# Mutations at the interface between a nanobody and the CARD domain of rat nucleolar protein 3

Target, the CARD domain of nucleolar protein 3 from Rattus norvegicus: MQERPSETIDRERKRLVETLQADSGLLLDALVARGVLTGPEYEALDALPDAERRVRRLLLLVQSKGEAACQELLRCAQQTVSMPDPAWDWQH

Starting binder, a nanobody (VHH): EVQLVESGGGLVQPGGSLRLSCAASGFSLSWYIISWVRQAPGKGLEWIGRINILGTTNYNPSLKSLVTISRDNSKNTLYLQMNSLRAEDTATYYCARSLFAGRAAMDIWGQGTTVTVSS

Predicted starting complex, target first:
Amino acid sequence: MQERPSETIDRERKRLVETLQADSGLLLDALVARGVLTGPEYEALDALPDAERRVRRLLLLVQSKGEAACQELLRCAQQTVSMPDPAWDWQH
Amino acid sequence: EVQLVESGGGLVQPGGSLRLSCAASGFSLSWYIISWVRQAPGKGLEWIGRINILGTTNYNPSLKSLVTISRDNSKNTLYLQMNSLRAEDTATYYCARSLFAGRAAMDIWGQGTTVTVSS
């Protein structure tokens, strides 16, 4: 049985909140660019004073928009998180 | 429950080819990065490559010419095609799930499947 992207967000909520805080601004920009967030939603989230609350609110908002929005969130999150290639760490 | 199971390992002659499978259950591999990692006897873990949610693959540069990762979402299964195998490719091969890239992000590992390259 294939899990829906909203269910993946539920299971991974803690990890998503922890990991996405540093890149939350870039993530919001990407979601507006893909049409997932409206301008007013972007501004409301961007106005929150701390990144943890911003990510928590973002996840709830996106889940309320349906499975297609959740899929786009997961895609954007993976692409937005800054990553050195892990292969180099494994070879030490 | 959440599980990855590798299969397809065995004995192969140098120069030969082998395709390994990694079957996921309890979750959809569609929403995660899935990586292949191997461990030769007495050695540390060596990252082979990964496939992300978009289907984009990235490979260890030293292995790129020998391996291809593919995914069949309808079967919830990942594949590792290995060609031109050499004795140094003898190892236990694992698949691993992560939400984001990086060794520390890997939360579910398979039990491994053993490939022996010997004439």

The site is largely helical. Binder CDR1 lies against the target's N-terminal region, from Q2 to E12, and CDR2 meets the helix bearing L74, R75, Q78 and Q79. CDR3 covers target L16, L20 and V81 and forms salt bridges with E12 and R15, while framework and CDR3 side chains surround target W90.

Residues are numbered sequentially along each chain, without an antibody scheme. All structures and changes in binding come from computation, not measurement. Each candidate is made from, and compared with, the best design so far, called the parent.

## The CDR loops and the target's C-terminal segment

Predicted binding by the A101->V candidate trails that of the parent. Binder A101, in CDR3, rests against target M83. The branched valine may fit this spot poorly, but the complex cannot be modelled reliably enough to tell. Alanine stays.

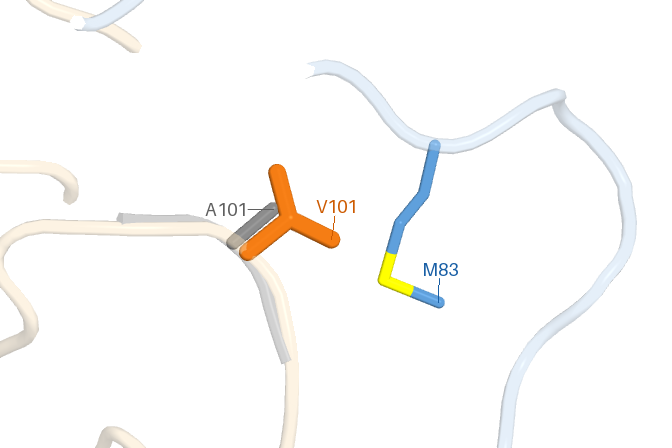
Binder A101->V beside target M83, with the old side chain in gray, the new one in orange and the target in blue. Dashes in these pictures mark polar contacts in a single prediction; some don't hold up in repeat predictions, and the text doesn't count them.

The combination of W31->R, I33->L and R103->V is computed to be strongly negative for binding. In the parent, W31 lies against target P5, T8, Q71 and L74 and hydrogen-bonds to the E3 backbone, while binder I33 meets target Q78 and binder R103 meets target W90. The candidate has no dependable pose, and no single mutation can be blamed.

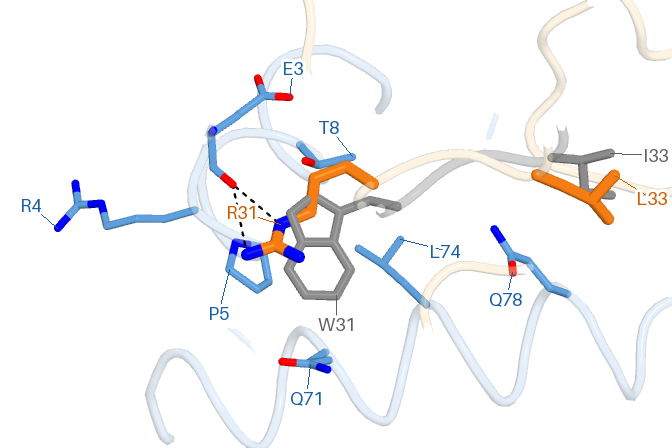
Binder W31->R and I33->L near target P5, T8, L74 and Q78.

R103->P, when placed in the parent, shifts predicted binding sharply for the worse. Proline removes the long side chain that leans on target W90 and restricts the CDR3 backbone. Either could matter, but the modelled complex is too uncertain to say.

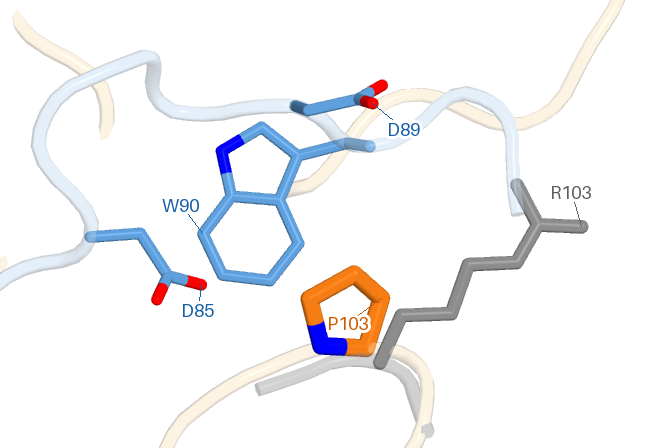
Binder R103->P near target D85, D89 and W90.

Of the parent and the N58->Y candidate, neither is predicted to be the better binder. Binder N58, in CDR2, has no persistent target contact, whereas the larger tyrosine reaches target P84. Losses elsewhere, including the salt bridge from binder R97 to target E12, may offset this addition. The starting design remains the parent.

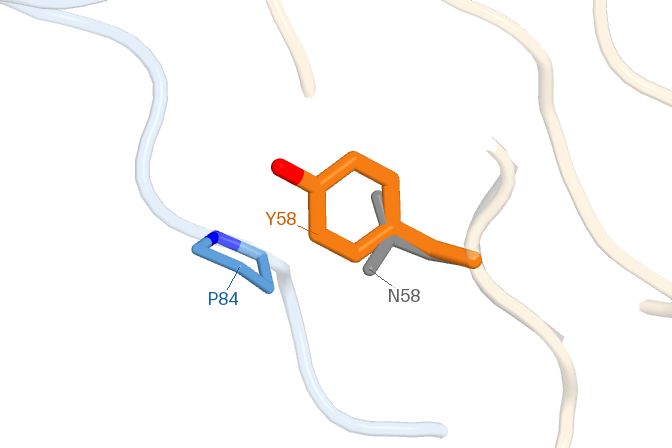
Binder N58->Y beside target P84.

With A101->P, R103->P and A105->H together, the modelled interaction benefits slightly, and this candidate becomes the parent. Binder P101 and P103 retain the contacts with target M83 and W90, and binder H105 grazes target T19, where alanine had no stable partner. The prolines may stiffen CDR3 in a suitable shape, though no mutation can be credited separately. Since R103->P alone is strongly unfavorable, its effect appears to depend on its neighbors.

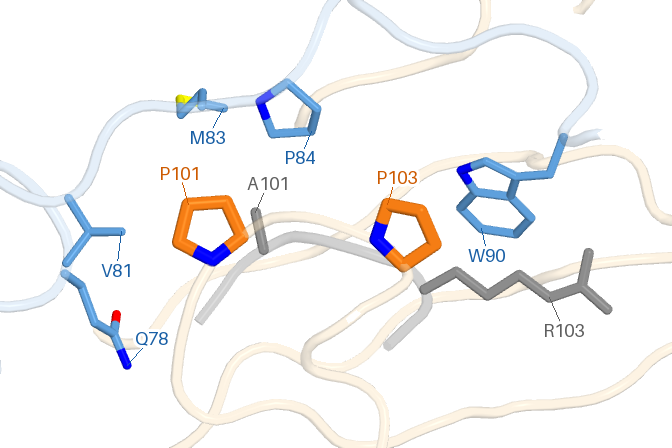
Binder R103->P and A101->P near target V81, M83, P84 and W90.

## Charged and polar contacts of CDR3 and CDR2

R97->Y is predicted to render the binder less potent at binding the target. Binder R97 forms a salt bridge with target E12, despite lying near the positive target R15, whereas tyrosine only brushes both. The backbone hydrogen bond from binder L99 to target Q78 also disappears. The charge pair seems worth more than relief from the repulsion, and arginine stays.

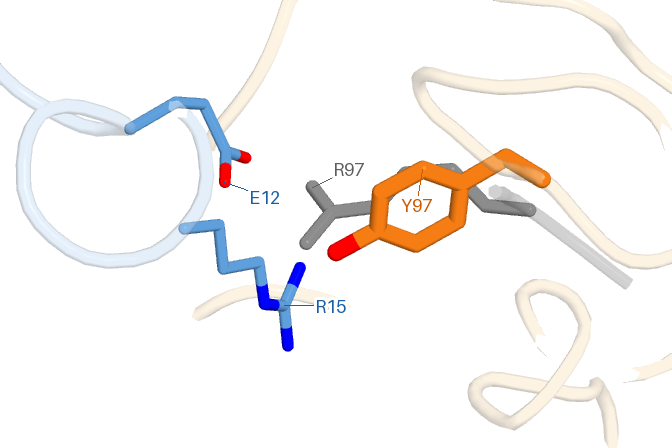
Binder R97->Y near target E12 and R15.

Modelled binding by the G102->L candidate falls behind that of the parent. Binder G102 hardly reaches target P84, while leucine settles against both V81 and P84. The added contact does not pay, perhaps because the loop needs glycine's backbone freedom between two prolines. Binder V37 also loses touch with target W90.

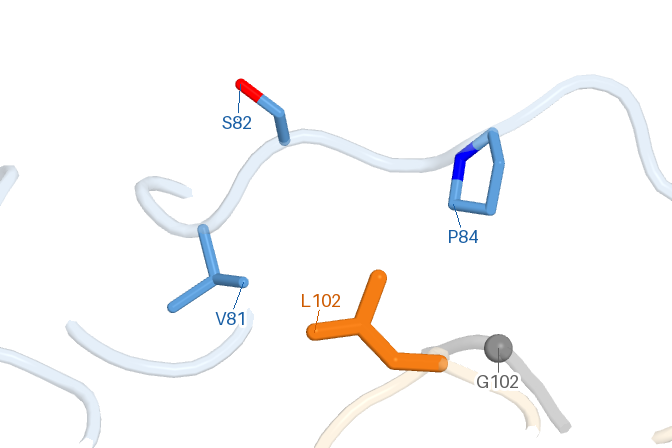
Binder G102->L near target V81, S82 and P84.

For T56->I, the computed outcome is flat for binding. Neither threonine nor isoleucine at this CDR2 position holds a lasting contact with the target, so the added hydrophobic surface has no evident partner. The mutation is not retained.

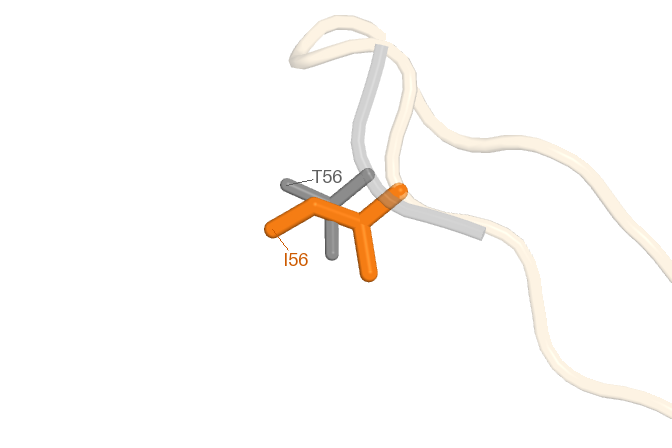
Binder T56->I, with no target residue close enough to be drawn.

Introducing N52->D shifts predicted binding favorably, and the mutation is carried forward. Binder N52 makes marginal contact with target Q78, and aspartate makes equally marginal contact with target Q79. Elsewhere, binder P101 gains contact with target S82. A negative charge might suit a helix that carries target R75, but no such salt bridge appears, and the contacts leave the gain largely unexplained.

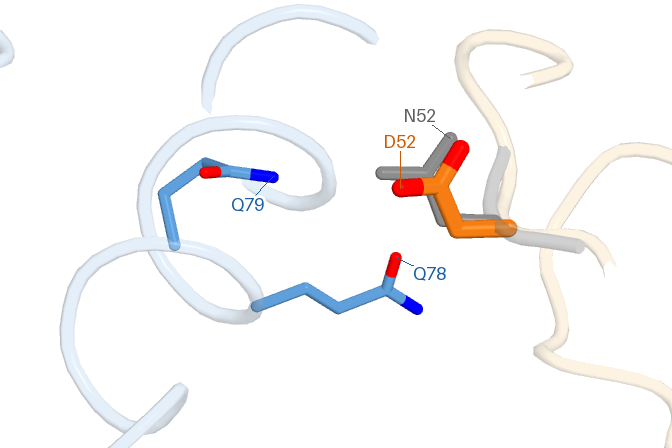
Binder N52->D near target Q78 and Q79.

Between the parent and the P103->R candidate, the prediction favors neither. The restored arginine keeps proline's contact with target W90 and adds hydrogen bonds with target D89, while binder P101 parts from target S82. Proline stays, although it is evidently dispensable in this background.

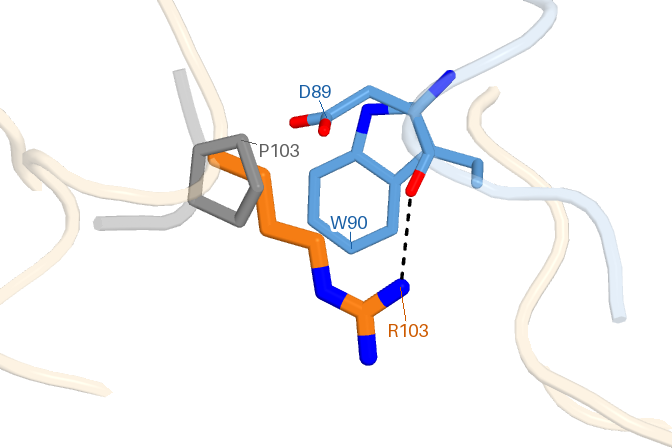
Binder P103->R near target D89 and W90.

With D107->Y, the computed interaction is essentially unaffected. Binder D107 forms a salt bridge with target R15 but sits near the like charge of target E12. Tyrosine gives up both the attraction and the repulsion and lies against R15 instead, which may be an even trade. The parent is unchanged.

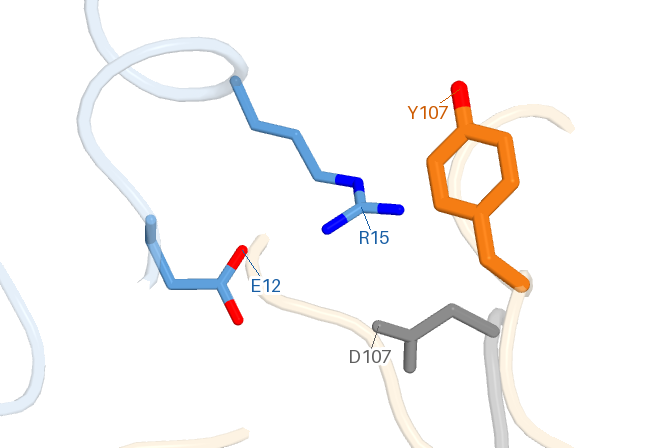
Binder D107->Y near target E12 and R15.

## CDR1 and CDR2 around target L74

W31->Y is expected to make the binder slightly more potent at binding, and the candidate becomes the parent. Tyrosine keeps the contacts with target P5, T8 and L74 but gives up tryptophan's contact with Q71 and its hydrogen bonds with E3 and Q78. Meanwhile, binder D52 gains a hydrogen bond to target Q79, and binder F100 regains contact with target Q78. The smaller ring may let the other loops seat more closely.

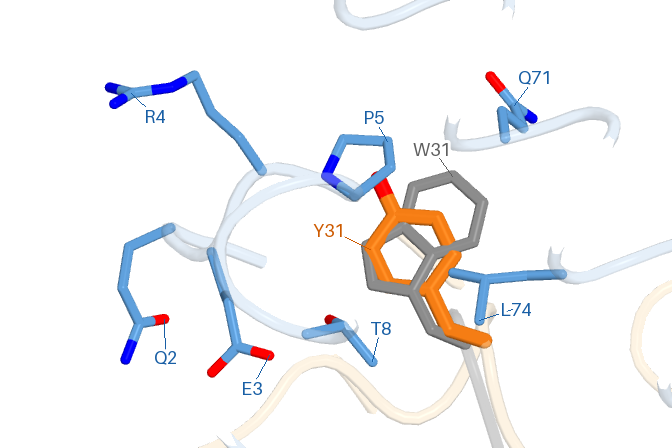
Binder W31->Y near target E3, P5, T8, Q71 and L74.

Predicted binding by the I53->Y candidate lags far behind that of the parent. Binder I53 nestles among target L74, R75 and Q78, with its backbone hydrogen-bonded to Q78. An aromatic ring may be too bulky here, although the candidate yields no trustworthy pose to confirm this.

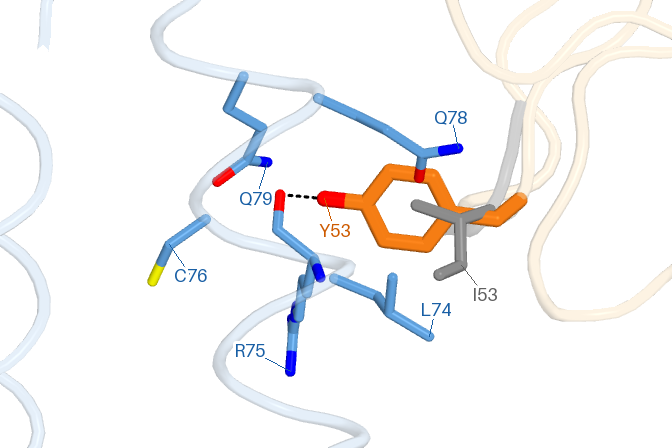
Binder I53->Y near target L74, R75, Q78 and Q79.

For G26->Q, D52->Q and Y59->E together, the computed effect on binding is strongly negative. Binder G26 has a backbone hydrogen bond to target R11, whereas glutamine only skims target M1 and R11. Binder Q52 loses aspartate's hydrogen bond to target Q79, and binder position 59 has no settled contact in either form. The hydrogen bond from binder I53 to target Q78 also goes. These losses plausibly contribute, but the mutations' effects cannot be separated.

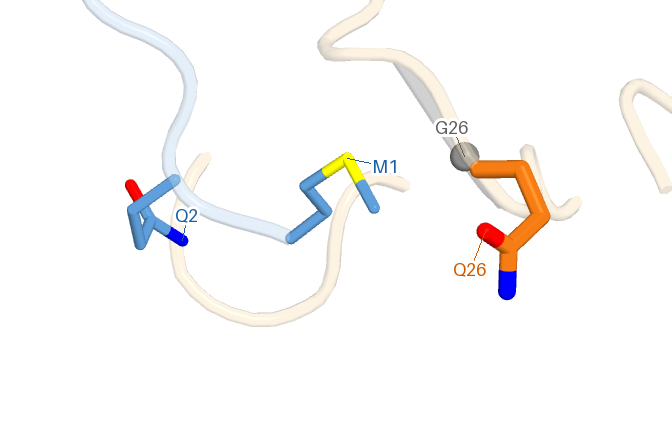
Binder G26->Q near target M1 and Q2.

Y31->T, placed in the parent, causes a large unfavorable shift in predicted binding. Threonine still meets target P5, T8 and L74, and the residue even adds hydrogen bonds to T8 and Q78. However, binder D52 and I53 lose their hydrogen bonds to target Q79 and Q78. A large side chain at binder position 31 may therefore help keep CDR2 aligned on its helix.

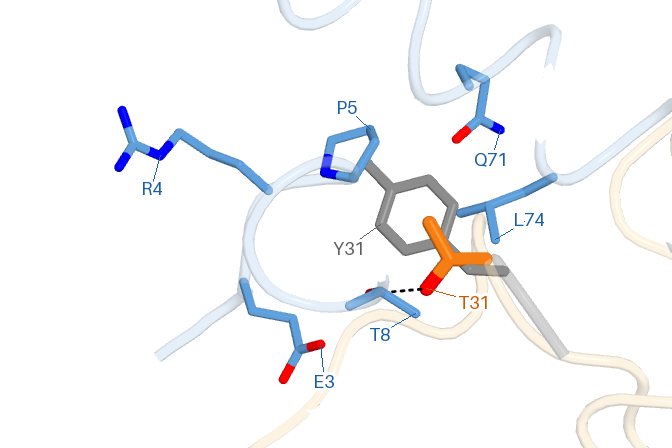
Binder Y31->T near target P5, T8, Q71 and L74.

Of the parent and the I53->F candidate, the better predicted binder is the parent, by a wide margin. Phenylalanine touches target R75, Q78 and Q79 but loses isoleucine's contact with L74 and the backbone hydrogen bond to Q78. Together with the tyrosine result, this suggests that the site suits a compact aliphatic group better than a ring.

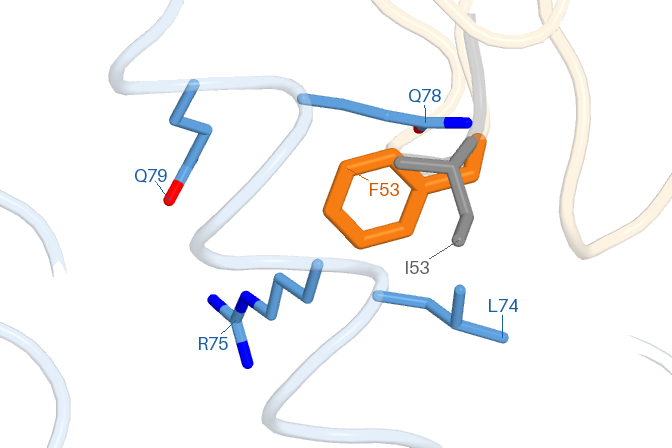
Binder I53->F near target L74, R75, Q78 and Q79.

With Y31->F, D52->N and P103->L combined, the modelled interaction suffers greatly. Binder F31 keeps tyrosine's partners and adds target Q71, and binder L103 reaches target W88 as well as W90. Binder N52 lacks the hydrogen bond to target Q79, and binder G26 loses its bond to target R11. Reversing the earlier gain at position 52 may contribute, but this candidate does not isolate it.

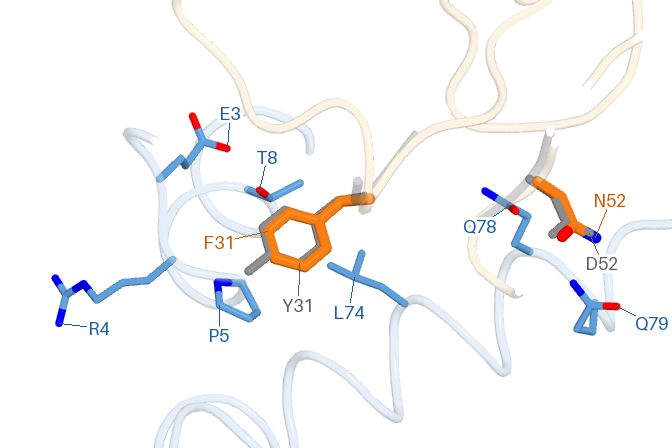
Binder Y31->F and D52->N near target P5, T8, L74, Q78 and Q79.

Y31->S is predicted to leave the binder far less potent at binding than the parent. Where tyrosine covers target P5, T8 and L74, serine makes only glancing contact with E3 and T8. The binder shifts on the target, and binder Y32 and V37 separate from target T8 and W90, respectively. As with threonine, a small polar group seems unable to replace the ring.

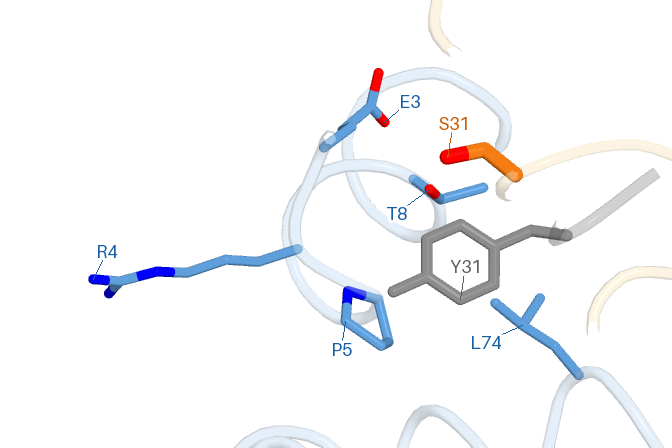
Binder Y31->S near target E3, P5, T8 and L74.

## The interface as a whole

The best design is the candidate that introduces W31->Y, which also carries N52->D, A101->P, R103->P and A105->H. It is predicted to bind far better than the starting nanobody, and its interface is modelled with moderate confidence.

Final binder: EVQLVESGGGLVQPGGSLRLSCAASGFSLSYYIISWVRQAPGKGLEWIGRIDILGTTNYNPSLKSLVTISRDNSKNTLYLQMNSLRAEDTATYYCARSLFPGPAHMDIWGQGTTVTVSS

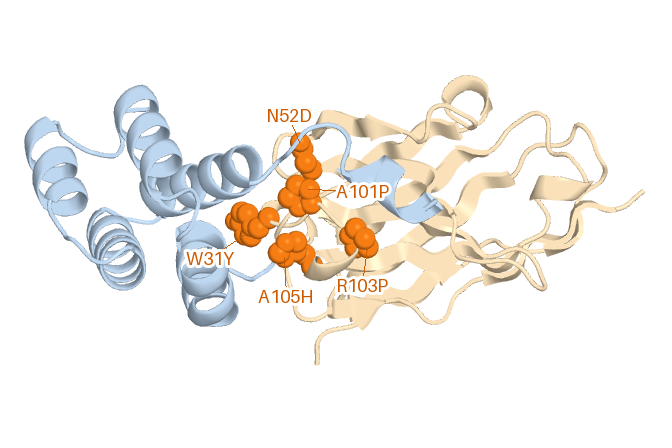
The final complex, with the target in pale blue, the binder in pale orange and side chains that differ from the start as orange spheres.

The predictions favor a large aromatic side chain at binder position 31 against target P5, T8 and L74, with tyrosine slightly ahead of tryptophan. Along the target helix from L74 to Q79, they favor aspartate at binder position 52 and the compact, branched isoleucine at 53, whose backbone hydrogen-bonds to target Q78. In CDR3, they favor R97 paired with target E12, glycine at 102 and, slightly, P101, P103 and H105 as a set.

Binder L99 and F100 cover the hydrophobic patch around target L16, L20 and V81, and binder V37, W47, P103 and M106 enclose target W90. Apart from position 103, these are never varied, so their roles rest on modelled contacts alone. Binder positions 56, 58 and 107 each tolerate the one replacement tried.

The predictions disfavor small polar residues at binder position 31, aromatic rings at 53, tyrosine at 97, valine at 101, leucine at 102 and a lone proline at 103 in the starting loop. Extra local contacts often bring no predicted gain, so a mutation is best judged by what it preserves across the whole interface.